Scientist: Lysine stands out at this site, recurring along its strands and loops. The target is small ribosomal subunit protein uS8 from Buchnera aphidicola subsp. Cinara cedri, and the binder is an antibody Fv.

Target: MSMQDPIADMITCIRNGQFSNKIFVIVPFSRLKENIVKVLKFEGYIINYKIKKNNNKVLKIFLKYFNGKSVIENIKRISRPSLRRYCNKRNLPIVMNNLGIAIISTSRGVMTDRIAREKGLGGEIICYVD

Starting design: VH: QVQLVQSGAELKKPGSSVKVSCKASGYTFTDDEMNWVKQAPGQGLEWIGRIIPLYGNTHYNQDFKDKATLTVDKSTNTAYMELSSLRSEDTAVYYCARLTMTDIMDWGQGTLVTVSS VL: DIQMTQSPSTLSASVGDRVTITCKASENVYDSLSWYQQKPGKAPKLLIYGADKLDTGVPSRFSGSGSGTDFTLTISSLQPDDFATYYCGQDWDQDITFGQGTKVEVK

The predicted pose of the binder on its target:
């Protein structure tokens, strides 16, 4: 039985949309996905997002480009349902010599490695973005 | 309170150009997109294009891509629309309109551009 | 482009009437549908966003419904201030498009 990974699906959708120079991509809504894209927006990796509905909720994610290139250079799923990846506050990852971010799911919400470090929190490593 | 204050009415000759300004206040200018809309006399609303002020990215209605040029000045929180090679059918009221991520749209008061010989 | 078709184009009504204006999109726009009111010489004013949400300060006699392709603006009891032209607009696609407008005028 294959294991579903809706977060990996969203990440793939973002990557493919950027490759095709799309203005936006659409993914099925979940609170975890919304919390991830909030971090992406705050860190300047996407322009914005919107929550829309027609029977079911979707998340509309507006992709960001600079000088014809996507602002997100790489986005990698780290923790997967088949193999979860965790860190503690002392072991928070550093992505691309602090030029990128790690998105961490902590007991106090989804945040960057930098914010998790400030708050003294560890958690599940969702993805790396650079 | 959001305000979009546009420049005053313009009377132009065919073949010339005009630059309409839209000064924004009451929100963070770089958070939301700025749209421009044409309303010819007695007609409905026609979307011209939008600009994302943070980076200056634009997208135009195909009918206006050779007519309109959208720019912003982030230091003054002002959006601009320049119309080139003016013709009589460009006579219209032009609106700037802010569109938020929650789909709220705030409109400027409009700028009448009249093109006559 | 997503085409927006309003009906009717013109509607004659009296104060107190229930007024219904429809807007049909050529493709699914989810709930990315707004309604605007415009009086002569004035800018359009947002009434309804997200298909069914009232903007701040809009009287509760206005309501919106629908999703996908079929949308309705209802004025439950028309007031003198409500004689105006109404537009629907979608912002789901790359291009924003508007309906052709519905003029609500005194009977």
């Amino acid at each position: 039985m294959s294991m579903q990974d809706p977060i990996a699906d969203m990440i793939t959708c973002i990557r493919n949309g950027q490759f095709s120079n799309k203005i936006f991509v659409i993914v099925p809504f979940s609170r975890l996905k919304e919390n991830i894209v909030k971090v992406l927006k705050f860190e300047g990796y996407i322009i914005n997002y919107k929550i829309k509905k027609n029977n079911n909720k979707v998340l509309k994610i507006f992709l960001k480009y600079f000088n014809g290139k996507s602002v997100i250079e790489n986005i990698k799923r780290i923790s997967r349902p088949s193999l979860r990846r965790y860190c503690n506050k002392r072991n928070l990852p550093i992505v691309m010599n602090n030029l990128g971010i790690a998105i961490i799911s902590t007991s106090r919400g989804v945040m960057t490695d930098r914010i998790a470090r400030e708050k003294g929190l560890g958690g599940e490593i969702i993805c790396y973005v650079d | 309170q959001v305000q979009l204050v546009q420049s005053g009415a313009e009377l132009k000759k065919p073949g010339s150009s005009v630059k309409v300004s839209c000064k924004a206040s009451g929100y963070t200018f770089t958070d939301d997109e700025m749209n421009w809309v044409k309303q010819a006399p007695g007609q409905g609303l026609e979307w011209i294009g939008r600009i994302i002020p943070l980076y200056g990215n634009t997208h135009y209605n195909q009918d206006f891509k050779d007519k309109a040029t959208l720019t912003v000045d982030k230091s003054t929180n002002t959006a601009y629309m320049e119309l080139s090679s003016l013709r009589s059918e460009d006579t219209a009221v032009y609106y700037c309109a802010r569109l938020t991520m929650t789909d709220i749209m705030d409109w400027g008061q409009g700028t009448l551009v009249t093109v006559s010989s | 482009d997503i085409q927006m078709t309003q009906s009717p184009s013109t509607l004659s009504a009296s104060v107190g009437d229930r007024v219904t204006i429809t807007c049909k999109a050529s493709e699914n726009v989810y709930d990315s549908l707004s309604w605007y009111q415009q009086k002569p010489g004035k800018a359009p004013k947002l009434l309804i966003y997200g298909a069914d949400k009232l903007d701040t300060g809009v009287p509760s006699r206005f309501s919106g419904s629908g999703s996908g392709t079929d949308f309705t603006l209802t004025i439950s009891s028309l007031q003198p201030d409500d004689f105006a032209t109404y537009y629907c607009g979608q912002d789901w696609d790359q291009d924003i498009t508007f309906g052709q407008g519905t003029k609500v005028e005194v009977k």

Colleague: The structures and binding effects are all computed, and would need experiments to confirm them. HC and LC mark the antibody's heavy and light chains, each numbered sequentially rather than by an antibody scheme.

Scientist: The first variant combines HC D31E with LC D31N and S32G. What do those residues touch, and what happens?

Colleague: HC Asp31 lies in CDR-H1, and LC Asp31 and Ser32 in CDR-L1, but the starting design has no reliable placement on the target, so their partners are unknown. Predicted binding is reduced. The variant cannot be placed reliably either, leaving no contacts to explain why.

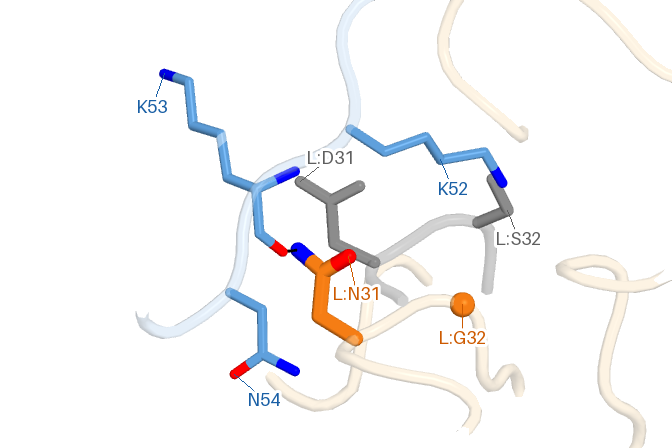
LC D31N and S32G near target Lys52, Lys53 and Asn54, with old side chains gray, new ones orange and target residues blue. Only one of the repeated predictions is pictured each time, with dashes for its possible hydrogen bonds; the discussion ignores those that don't recur across predictions.

Scientist: Back on the starting design, what about HC D103E in CDR-H3, LC N28S in CDR-L1 and LC D91E in CDR-L3?

Colleague: Their original contacts are likewise unknown. The set is predicted to be harmful. Both acids grow longer and an amide becomes a small hydroxyl, but the pose stays uncertain and no single mutation can be blamed.

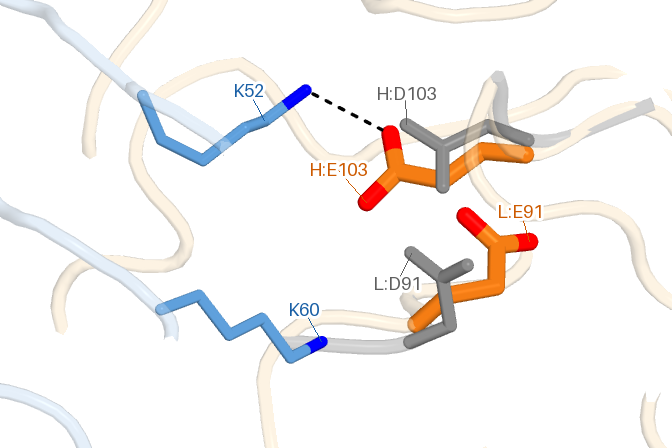
HC D103E and LC D91E near target Lys52 and Lys60, with the old binder laid onto the new pose.

Scientist: And HC T100Y alone?

Colleague: HC Thr100, in CDR-H3, has no assignable partner. With tyrosine there, the antibody is less likely to bind, by the model. The larger ring brings no settled pose, and the starting design remains the current lead.

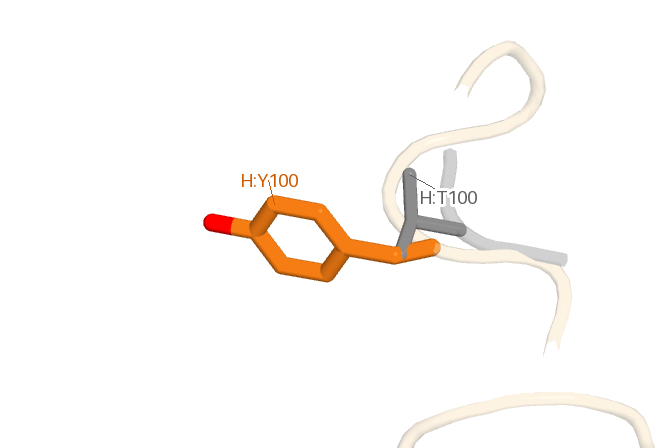
HC T100Y, with the old binder laid onto the new pose and no target residue close enough to draw.

Scientist: What does HC M101F do next door?

Colleague: It replaces a flexible methionine whose contacts are also undefined. Predicted binding is greatly improved, and this becomes the current lead. The antibody now has a clear pose, with HC Phe101 against target Ile47, Asn48, Lys50 and Phe62. A rigid ring probably suits this strand surface, where isoleucine, phenylalanine and the hydrocarbon stem of lysine offer nonpolar packing.

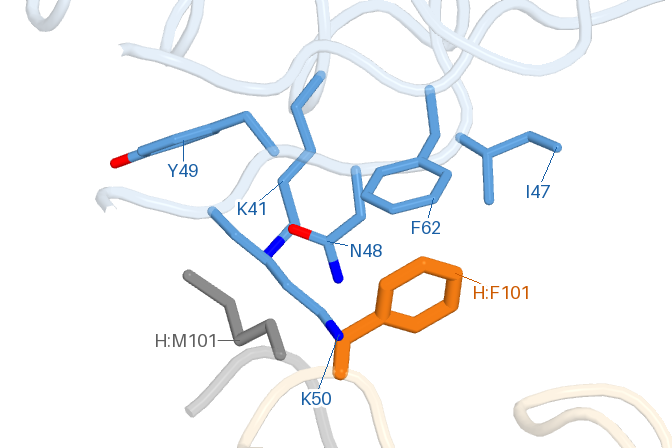
HC M101F with target Lys41, Ile47, Asn48, Tyr49, Lys50 and Phe62.

Scientist: With that phenylalanine kept, how does LC D31N fare by itself?

Colleague: LC Asp31 rests against target Lys52 and Lys53, forms a salt bridge with Lys52, and hydrogen-bonds to the Lys53 backbone. The predicted effect is strongly negative, so aspartate stays. Asparagine preserves the Lys53 interactions but loses those with Lys52. Since the side chains are similar in shape, the missing charge is the likely cause, and new packing by HC Tyr55 and LC Ser32 does not compensate.

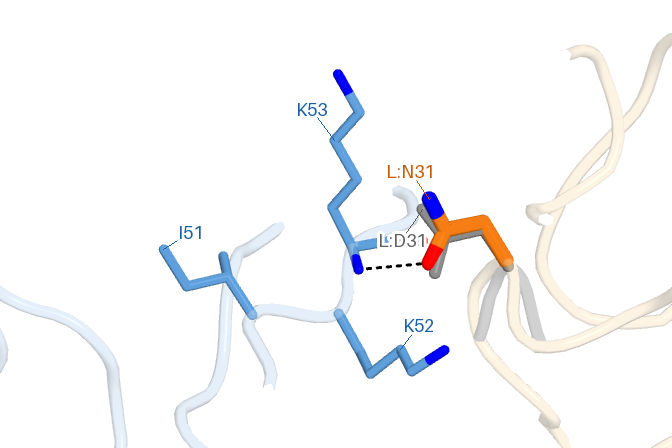
LC D31N with target Ile51, Lys52 and Lys53.

Scientist: What if LC S32D puts another acid beside it?

Colleague: LC Ser32 hydrogen-bonds to target Lys52. The mutation is predicted to be harmful and is dropped. The new aspartate makes salt bridges with target Lys52 and Lys60, and CDR-H2 gains some packing. However, LC Asp31 loses its hydrogen bonds to the target's Lys53 backbone, and HC Phe101 leaves target Ile47. The added attraction may pull the interface out of register.

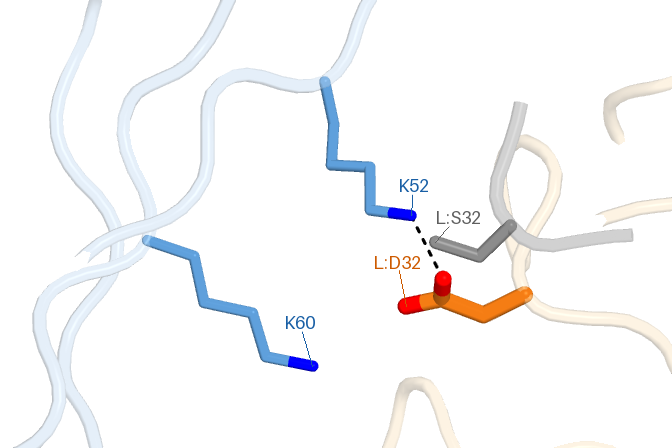
LC S32D with target Lys52 and Lys60.

Scientist: How about LC W92F, in CDR-L3?

Colleague: LC Trp92 lies against target Ile26, Lys52, Val58 and Lys60, and its backbone hydrogen-bonds to Lys60. The swap is predicted to be helpful and joins the current lead. Phenylalanine keeps everything but the packing against Lys60. Elsewhere, HC Arg50 and Ile52 reach target Ile23, and HC Tyr55 reaches target Tyr65, while LC Asn28 and Gln94 let go of target Asn54 and Ile23, respectively. Perhaps the smaller ring lets the heavy chain settle closer.

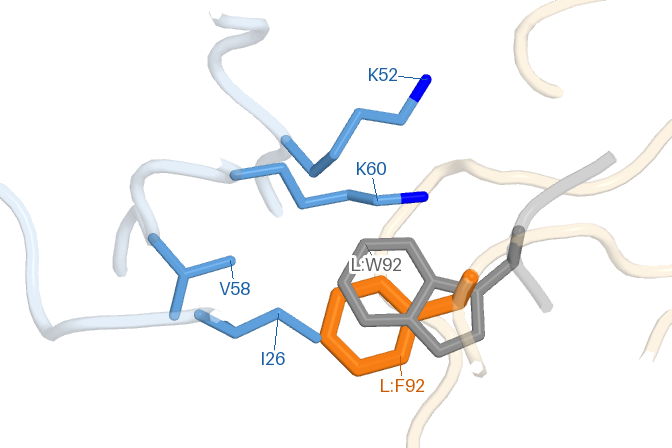
LC W92F with target Ile26, Lys52, Val58 and Lys60.

Scientist: HC Y55F removes a hydroxyl from CDR-H2. Does that matter?

Colleague: HC Tyr55 touches target Ile47, Lys64, Tyr65 and Phe66. Predicted binding is essentially unchanged, and the current lead keeps tyrosine. Phenylalanine gives up only the Phe66 contact, suggesting that the ring does most of the work.

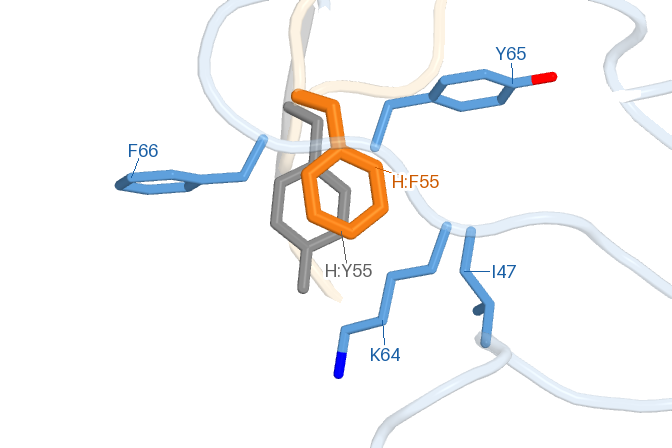
HC Y55F with target Ile47, Lys64, Tyr65 and Phe66.

Scientist: What happens with LC D31Y?

Colleague: LC Asp31 still pairs with target Lys52 and bonds to the Lys53 backbone. This variant is far less likely to bind, by the model, and is set aside. It no longer has a dependable pose. As with asparagine, losing the charge probably matters, and tyrosine's bulk may also obstruct the close approach of the backbones.

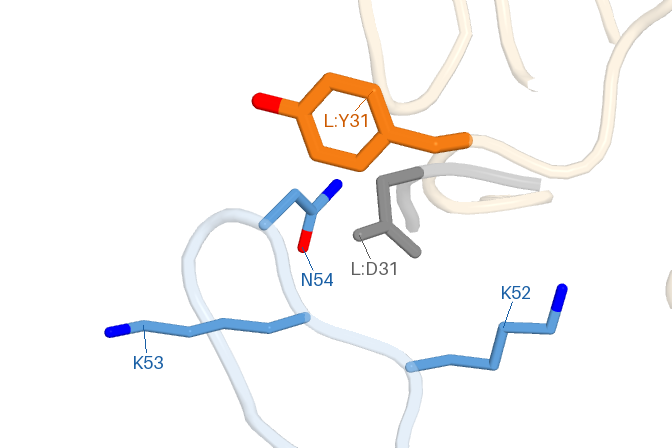
LC D31Y with target Lys52, Lys53 and Asn54.

Scientist: And LC S32R, F92E and Q94I together?

Colleague: LC Ser32 bonds to target Lys52, while LC Phe92 covers target Ile26, Lys52 and Val58. LC Gln94 leans on target Phe24 and hydrogen-bonds to its backbone. Predicted binding is sharply reduced, so none is kept. The pose becomes too uncertain to read. Arginine near lysines, an acid on a nonpolar patch and the loss of a hydrogen-bonding amide are all plausible costs, but this variant cannot separate them.

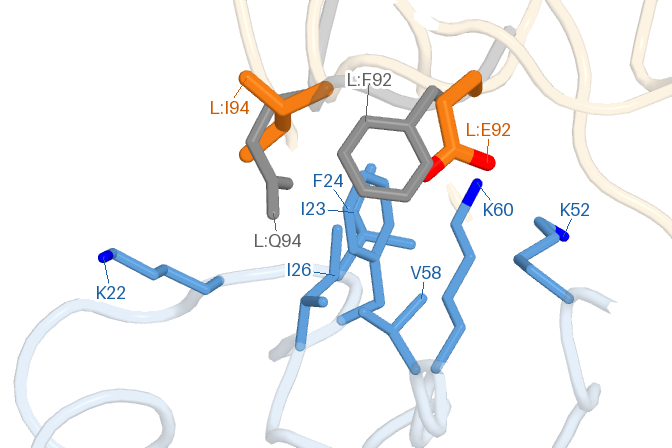
LC F92E and Q94I with target Lys22, Ile23, Phe24, Ile26, Lys52, Val58 and Lys60.

Scientist: What does HC N57L do in CDR-H2?

Colleague: HC Asn57 contacts target Tyr65. Leucine is predicted to be harmless but no real gain, so the current lead stands. It retains Tyr65 and adds target Ile23, a natural partner for an aliphatic side chain. LC Asn28 regains its bond to target Asn54, while HC Tyr55 loses target Phe66. These shifts may roughly cancel.

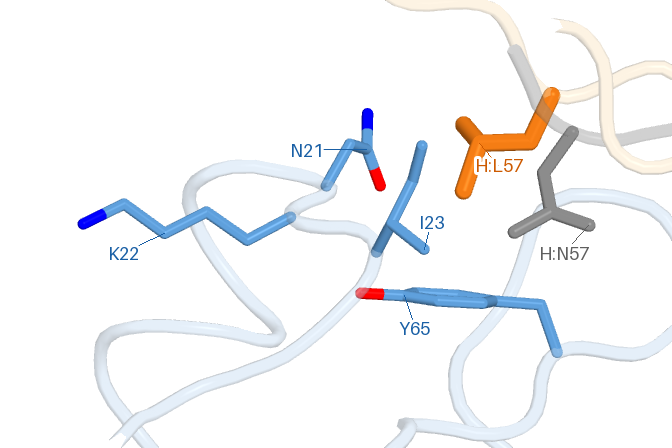
HC N57L with target Asn21, Lys22, Ile23 and Tyr65.

Scientist: How does HC F101I compare with the current lead?

Colleague: HC Phe101 spans target Ile47, Asn48, Lys50 and Phe62. The predicted effect is negative, and phenylalanine stays. Isoleucine holds the other contacts but misses Ile47. It is hydrophobic too, so its shorter, branched shape is the likelier problem.

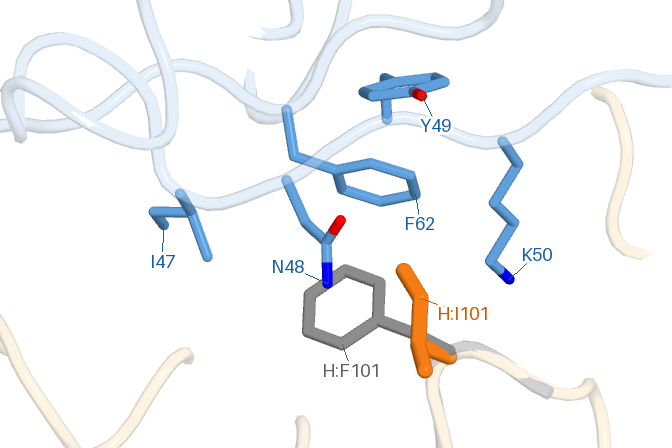
HC F101I with target Ile47, Asn48, Tyr49, Lys50 and Phe62.

Scientist: What about LC S32G on its own?

Colleague: That removes the side chain of LC Ser32, which hydrogen-bonds to target Lys52. Predicted binding is about the same, and the current lead is retained. Glycine only grazes Lys52, so the serine's bond seems dispensable. At target Asn54, a hydrogen bond from LC Asn28 replaces one from LC Ser67 in the framework.

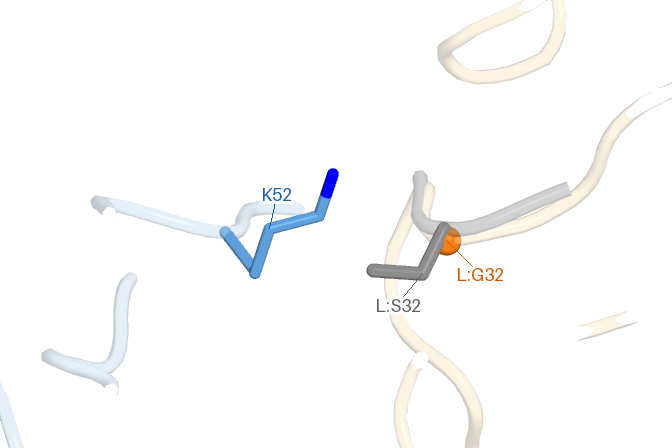
LC S32G with target Lys52.

Scientist: Suppose HC F101M comes with HC I104R and LC I96F?

Colleague: HC Phe101 sits on its strand patch, whereas HC Ile104 in CDR-H3 and LC Ile96 in CDR-L3 make no lasting contact with the target. The predicted effect is roughly neutral, and the set is not adopted. Methionine touches target Asn48, Lys50 and Phe62 but not Ile47, and the other new residues find no steady partner. HC Tyr55 loses target Phe66, and LC Asp31 loses its salt bridge to target Lys52.

The contacts do not explain why those losses are tolerated. The accompanying mutations, or LC Phe92, may compensate, so the value of that HC ring and that salt bridge appears to depend on the surrounding sequence.

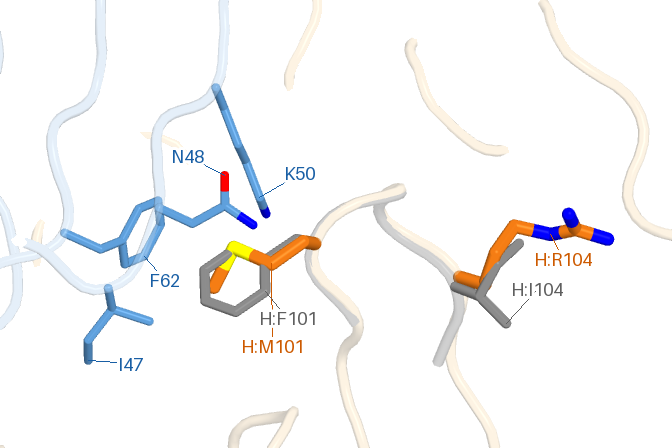
HC F101M and I104R with target Ile47, Asn48, Lys50 and Phe62.

Scientist: What comes of combining HC Y55F, HC N57L and LC S32G?

Colleague: In the current lead, HC Tyr55 touches target Ile47, Lys64, Tyr65 and Phe66, HC Asn57 touches target Tyr65, and LC Ser32 bonds to target Lys52. Predicted binding is improved, and all three mutations are carried forward.

HC Phe55 keeps target Ile47, Lys64 and Tyr65, while HC Leu57 extends across target Asn21, Ile23 and Tyr65. LC Gly32 hardly reaches target Lys52, LC Phe92 gains packing against target Lys60, and LC Asn28 again takes over from LC Ser67 in bonding to target Asn54. Each mutation is about neutral alone, so the gain belongs to the combination. Small adjustments in both chains may add up to a closer fit.

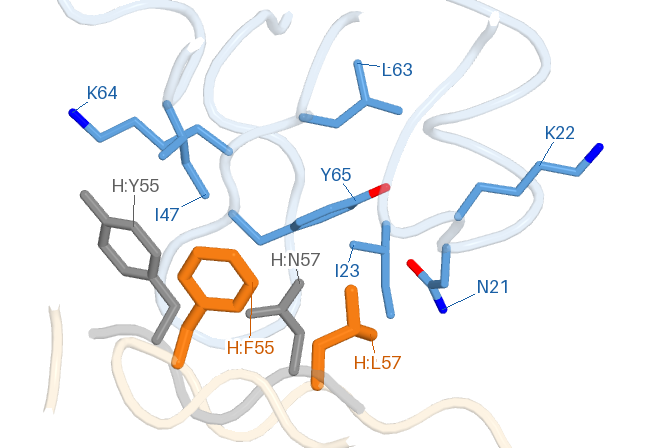
HC Y55F and N57L with target Asn21, Lys22, Ile23, Ile47, Leu63, Lys64 and Tyr65.

Scientist: Which design comes out best overall?

Colleague: That one, carrying HC Y55F, N57L and M101F with LC S32G and W92F. Its predicted binding is greatly improved over the start, and its interface is modelled with confidence.

Final design: VH: QVQLVQSGAELKKPGSSVKVSCKASGYTFTDDEMNWVKQAPGQGLEWIGRIIPLFGLTHYNQDFKDKATLTVDKSTNTAYMELSSLRSEDTAVYYCARLTFTDIMDWGQGTLVTVSS VL: DIQMTQSPSTLSASVGDRVTITCKASENVYDGLSWYQQKPGKAPKLLIYGADKLDTGVPSRFSGSGSGTDFTLTISSLQPDDFATYYCGQDFDQDITFGQGTKVEVK

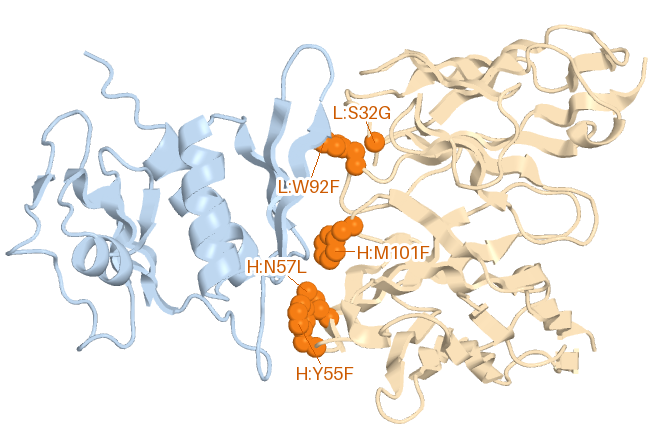
The whole final complex, with the target pale blue, the binder pale orange and side chains that differ from the start as orange spheres.

Scientist: So what does this target want from a binder?

Colleague: The predictions favor nonpolar packing alongside precisely placed acids. Phenylalanine suits HC 101, over target Ile47, Asn48, Lys50 and Phe62, although methionine passes in one combination. Phenylalanine is also preferred to tryptophan at LC 92, against target Ile26 and Val58. HC Phe55 and Leu57 cover the area around target Tyr65, and are favored together with glycine at LC 32.

On the polar side, the predictions favor aspartate at LC 31, pairing with target Lys52 and bonding to the Lys53 backbone. In the final model, HC Asp103 forms salt bridges with target Lys50 and Lys52, LC Tyr30 lies along the stretch from target Lys52 to Val58, and LC Gln94 bonds to the target's Phe24 backbone, though no variant isolates their contributions.

The model argues against asparagine or tyrosine at LC 31, isoleucine at HC 101 and aspartate at LC 32. Even among so many lysines, an added salt bridge may not be worth the backbone hydrogen bonds and packing it displaces.